# Shaping a nanobody against an anti-anti-sigma factor

The starting design is a 115-residue nanobody set against an anti-anti-sigma regulatory factor from Methylomagnum ishizawai. Every structure and binding outcome here is a prediction, with no experimental measurement behind it.

Target sequence: MPIVVETLDNGTARLGVGSGMTIYEAAGLKADLLRAVAEHTELDIDLSEVAELDTAGLQLLVLAKREAVKAGHVLHLSGHSGPVREVLGLYRMESYFGDPVVLPAD

Starting nanobody: QVQLVESGGGLVQAGGSLRLSCAASGFKSSLTDMYWYRQAPGKEREWVAAIVLIGPRTEYADSVKGRFTISRDNAKNTVYLQMNSLKPEDTAVYYCYVLGSREYWGQGTQVTVSA

Here is the predicted structure of the unmutated complex.
Amino acid sequence: MPIVVETLDNGTARLGVGSGMTIYEAAGLKADLLRAVAEHTELDIDLSEVAELDTAGLQLLVLAKREAVKAGHVLHLSGHSGPVREVLGLYRMESYFGDPVVLPAD
Amino acid sequence: QVQLVESGGGLVQAGGSLRLSCAASGFKSSLTDMYWYRQAPGKEREWVAAIVLIGPRTEYADSVKGRFTISRDNAKNTVYLQMNSLKPEDTAVYYCYVLGSREYWGQGTQVTVSA
């Protein structure tokens, strides 16, 4: 699935990903995500169209966040679909991608 | 509330060592990635080291590899940066950092390495 990039009013790049973030899309998604992370100082990954997310997709989001921070860039996730919320909850990773101040306190 | 408080900075001769601490409060540092940055006078802030949850446990900028070691003490909710073989170009304010829904920075600790 091609990655769609648009610039928001505040200058943040918004990246739309396709319906599948799984092992089957992983190689193409990795390349596209890493390019977007390198090219944009602030990037918002829109997850609203994601219908399926597996551990490969999770690892790509982790990689994207880590690479953005190392480059001095900022990464956000937004628009979490039902399937995305379900998988993040299963792996207890909401706080990793959210606000660590508020979320880790059980 | 979130706080990141750096300590351990100071003046040291080239070739010396310092250990920086980043005490976290308001969250468990073991549940997120933690980063060290530095900013030298007149330069942009740059990434130095990371301790991460997934993948390689630690990563370093090329300029500090082999000299700096990041570690974490979960019982104290504290992240450390052991800096060995210090050089004058390591002179900077060192910051602890977490990326969440926003950027969280500590206030910084000054490291000065004299020739």

Numbering runs sequentially along each chain and follows no antibody scheme. The binder's Tyr35, Tyr37, Tyr97 and Leu99 gather around Val69 on a target helix, while its Trp47 and Glu59 meet the neighboring Lys70. CDR1 and CDR2 reach the target's Tyr96, and CDR3 hydrogen-bonds to the target's Asp99 in a loop. Each variant is made from, and compared with, the baseline, meaning the best design so far.

## CDR2 and the far end of CDR3

Q: Is the I54R variant predicted to bind more tightly or more loosely than the baseline?

A: Far more loosely. The binder's Ile54, in CDR2, rests against the target's Val62 and Met93, and its backbone hydrogen-bonds to Arg66. With arginine, no reliable binding arrangement emerges. A positive charge probably suits neither this greasy patch nor the nearby Arg66. Ile54 stays.

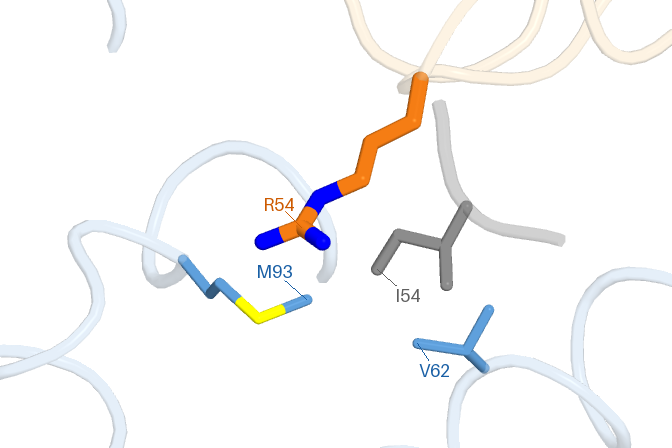
I54R is overlaid on the earlier pose near Val62 and Met93, with the old side chain gray, the new one orange and target residues blue. In every panel, a dashed line is a polar contact in that particular model; the text counts only contacts that most of the models share.

Q: Is the predicted effect of E59Y with Y104D enhancing, neutral or detrimental?

A: Strongly detrimental, so neither is kept. The binder's Glu59 forms a salt bridge with the target's Lys70, and its Tyr104, in CDR3, leans on and hydrogen-bonds to the target's Asp99. The variant has no dependable placement. Removing a charge pair and setting one acid beside another could both hurt, but their shares cannot be separated.

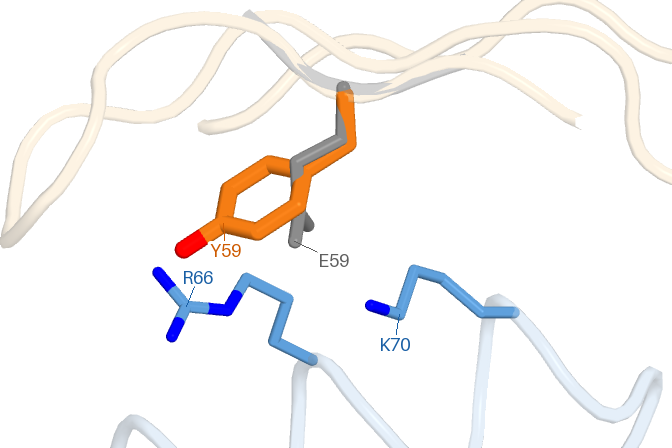
E59Y is overlaid on the earlier pose beside the target's Arg66 and Lys70.

## The helical face around Lys65, Arg66 and Tyr96

Q: Is the variant with K28R and D33S expected to gain or lose affinity?

A: It loses a great deal in the prediction, and the baseline stands. In CDR1, Lys28 has no lasting target contact, whereas Asp33 touches and hydrogen-bonds to the target's Tyr96. The variant's position is uncertain. Losing the carboxylate is the likelier cause, though the pairing leaves that unproven.

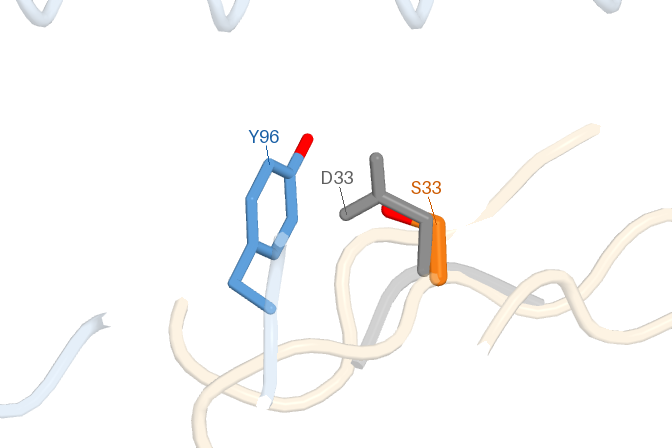
D33S is overlaid on the earlier pose next to the target's Tyr96.

Q: Does L99S tighten or loosen predicted binding?

A: It loosens it. The binder's Leu99, in CDR3, lies against the target's Lys65 and Val69 and makes a backbone hydrogen bond to Lys65. The serine variant finds no convincing fit. Serine could still offer that backbone bond, so the missing hydrophobic bulk is the probable cost. Leu99 remains.

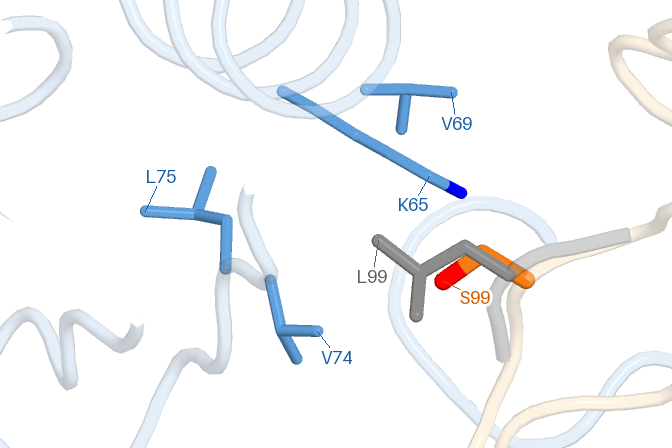
L99S is overlaid on the earlier pose among the target's Lys65, Val69, Val74 and Leu75.

Q: How does V52W classify in its computed effect on affinity?

A: As enhancing. The binder's Val52, in CDR2, touches only the target's Arg66, while tryptophan reaches Lys70 as well. A broad aromatic ring suits these long, positively charged side chains, which plausibly explains the gain. V52W enters the baseline.

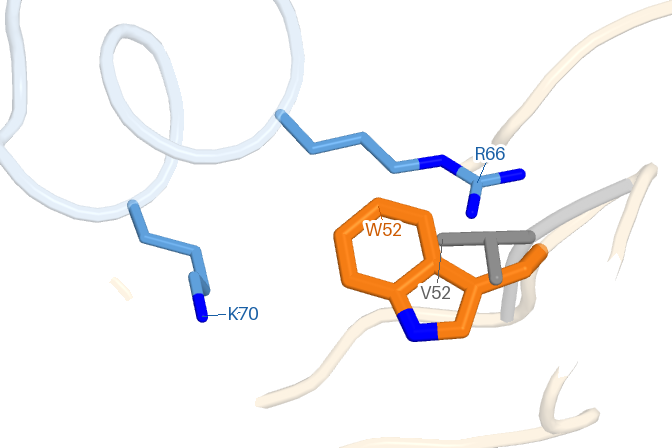
V52W is shown with the target's Arg66 and Lys70.

Q: Do L99F and Y104H together gain or lose modelled affinity?

A: They lose affinity, and both are dropped. The binder shifts, with Phe99 meeting the target's Phe97 in place of leucine's partners Lys65, Val69 and Leu75. His104 has no stable contact where tyrosine held the target's Asp99. The binder's Tyr97, Ser101 and Glu103 also lose contacts. Either replacement could be unsettling CDR3.

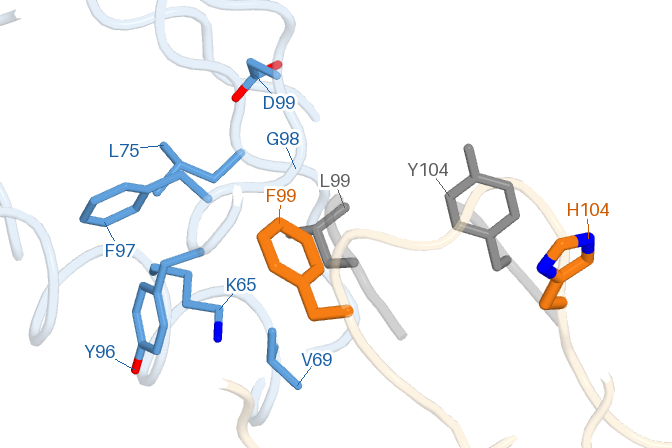
L99F and Y104H are shown with target residues including Lys65, Val69, Phe97 and Asp99.

Q: Should the D33Y variant bind more tightly or more loosely?

A: Much more loosely, by prediction. In this baseline the binder's Asp33 forms a salt bridge with the target's Arg66 besides bonding to Tyr96. Tyrosine leaves the complex without a trustworthy arrangement. Taken with the serine variant, this suggests that a hydroxyl, on a small side chain or a large one, cannot stand in for the compact acid. Asp33 stays.

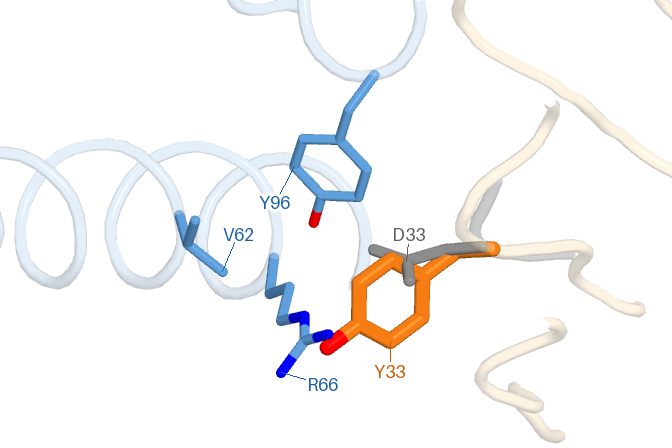
D33Y is overlaid on the earlier pose near the target's Val62, Arg66 and Tyr96.

## CDR1 and the tip of CDR3

Q: Are G26L and S101N together predicted to be enhancing, neutral or detrimental?

A: Enhancing, and both are carried forward. In CDR1, Gly26 only grazes the target's Val101, and leucine extends that faint contact through Pro104. In CDR3, Ser101 hydrogen-bonds to the target's Asp99, whereas asparagine bonds to it through the backbone and nestles against both Gly98 and Asp99. The closer fit of asparagine may matter more, but neither replacement is tested alone.

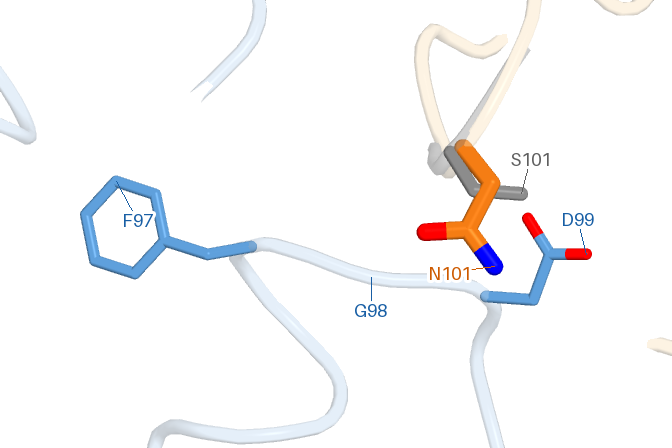
S101N is shown beside the target's Phe97, Gly98 and Asp99.

Q: Is Y35I expected to gain or lose affinity?

A: It gains predicted affinity and joins the baseline. Both tyrosine and isoleucine at this CDR1 position touch the target's Val69, so the contact differences lie elsewhere. The binder's Val2 now meets the target's Pro100, Trp52 reaches Val69, and Tyr37 hydrogen-bonds to the backbone of Gly72. Meanwhile the Asp33 salt bridge disappears, as does the binder's packing of Tyr37 against Val69 and of Leu99 against Leu75. The smaller hydrophobic side chain may let the surfaces settle together better.

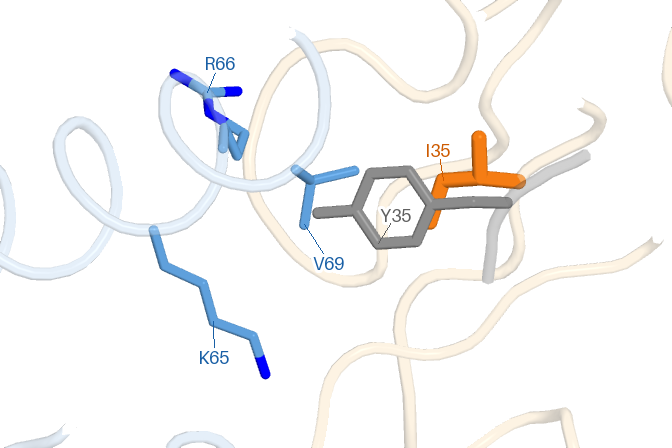
Y35I is shown with the target's Lys65, Arg66 and Val69.

Q: Does L31H make modelled binding tighter or looser?

A: Neither; it is predicted to bind about as well. At this CDR1 position, neither leucine nor histidine keeps a contact with the target, which fits the lack of effect. The baseline retains Leu31.

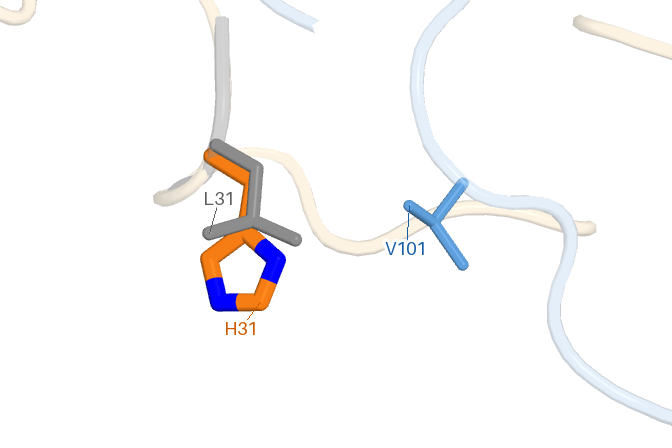
L31H is shown near the target's Val101.

## Around the target's Val69

Q: How would the predicted effect of L31I with W52R be classified?

A: As severely detrimental, so both are discarded. The binder's Leu31 is outside the interface, but its Trp52 spans the target's Arg66, Val69 and Lys70. The variant cannot be placed with any certainty. Arginine between two positive target residues is the natural suspect, especially since position 31 tolerates histidine, though W52R is not tested alone.

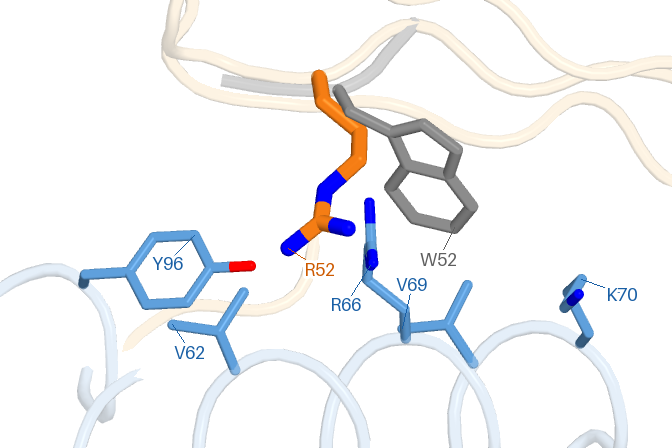
W52R is overlaid on the earlier pose among target residues including Arg66, Val69 and Lys70.

Q: Does the Y97F variant gain or lose computed affinity?

A: It loses affinity. The binder's Tyr97, at the base of CDR3, sits against the target's Val69, and phenylalanine does the same. Only the hydroxyl is gone, and the contacts do not explain why that matters. Tyr97 is retained.

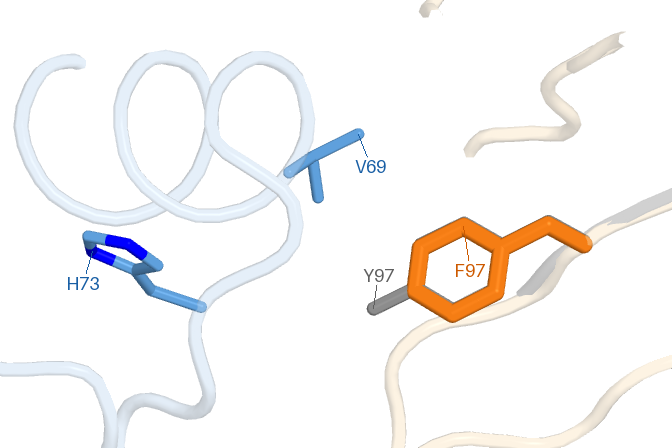
Y97F is shown with the target's Val69 and His73.

## The Asp99 loop and the neighboring helices

Q: Is Y104N predicted to bind more tightly or more loosely than the baseline?

A: Far more loosely, so Tyr104 stays. Asparagine keeps none of tyrosine's hold on the target's Asp99, and the binder moves. Its Val2 and Phe27 leave the target's Pro100, and Tyr37 loses its bond to Gly72. The binder's Leu99 picks up Tyr96, but its Glu59 ends up near the target's like-charged Glu67. As with aspartate and histidine here, the shorter side chain probably cannot match tyrosine's reach.

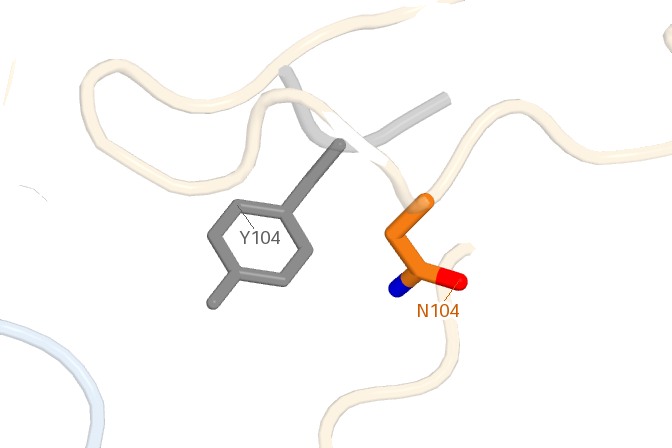
Y104N is shown with the old binder overlaid on the new pose, and no target residue is near enough to appear.

Q: Is the computed effect of T32M with G100N enhancing, neutral or detrimental?

A: Detrimental, and the baseline is unchanged. In CDR1, Thr32 touches the target's Pro100, while methionine meets Ser95 instead. In CDR3, Gly100 only skims the target, while asparagine bonds to the Ser95 backbone and lies against Phe97 and Gly98. New contacts also form through the binder's Tyr37 and Asn101. However, its Val2 leaves Pro100, Ile54 leaves Val62, and Tyr37 loses its Gly72 bond. The new contacts apparently do not repay these losses, and either replacement may be responsible.

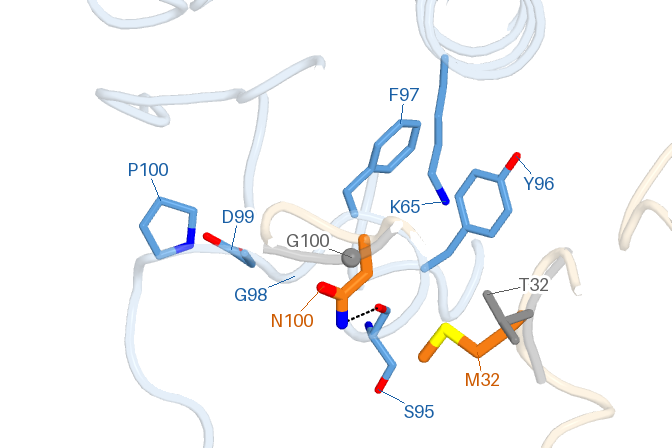
G100N and T32M are shown with target residues including Ser95, Phe97, Gly98 and Pro100.

Q: Should Y97T with N101F gain or lose affinity?

A: The pair loses heavily in the prediction and is set aside. Threonine gives up tyrosine's contact with the target's Val69, and phenylalanine gives up asparagine's hold on the target's Gly98 and Asp99. The binder slides, gaining contacts with Arg66 and Tyr96 while its Val2, Phe27 and Tyr37 lose theirs with Pro100 and Gly72. Two CDR3 supports vanish at once, so the blame cannot be divided.

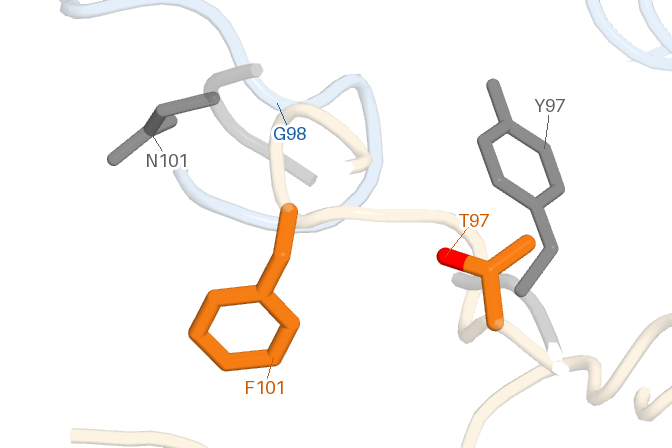
N101F and Y97T are shown near the target's Gly98, with the old binder overlaid on the new pose.

Q: Does I54Y tighten or loosen the modelled binding?

A: It loosens it greatly, and Ile54 stays. Isoleucine fits against the target's Val62, Met93 and Tyr96. Tyrosine keeps the latter two and makes a backbone bond to Arg66, but loses Val62. Farther off, the binder's Val2, Tyr37 and Leu99 lose contacts with Pro100, Gly72 and Val74, respectively. Like arginine, tyrosine may be too long and polar for this patch.

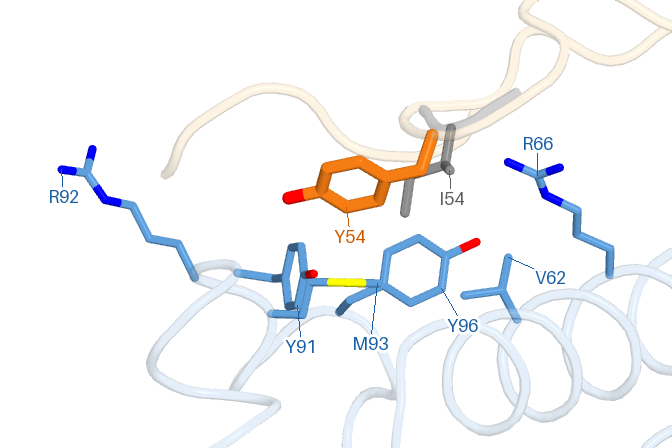
I54Y is shown among target residues including Val62, Arg66, Met93 and Tyr96.

## The resulting interface

The best design carries G26L, Y35I, V52W and S101N. It is predicted to bind far better than the start, with moderate confidence in the modelled interface.

Final nanobody: QVQLVESGGGLVQAGGSLRLSCAASLFKSSLTDMIWYRQAPGKEREWVAAIWLIGPRTEYADSVKGRFTISRDNAKNTVYLQMNSLKPEDTAVYYCYVLGNREYWGQGTQVTVSA

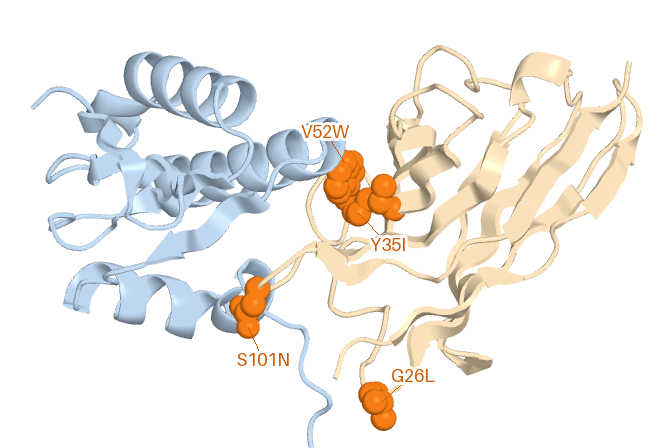
The whole final complex shows the target in pale blue, the binder in pale orange and the side chains changed from the start as orange spheres.

On this target, the predictions favor well-fitted hydrophobic cover around Val69, from the binder's Ile35, Tyr97 and Leu99. They favor a broad aromatic at binder position 52 across Arg66 and Lys70, and a compact, branched hydrophobe at 54 against Val62 and Met93. The favored polar contacts pair the binder's Asp33 with Tyr96, and its Asn101 and Tyr104 with Asp99. The best design also keeps Glu59 beside Lys70 and Tyr37 bonded to the target backbone, though neither is tested alone.

The predictions disfavor arginine near the target's basic helix, tyrosine at binder positions 33 or 54, and shorter side chains at 99 or 104. Even removing the hydroxyl of the binder's Tyr97 carries a predicted cost, and a new contact is of little use if it pulls the binder away from those it already has.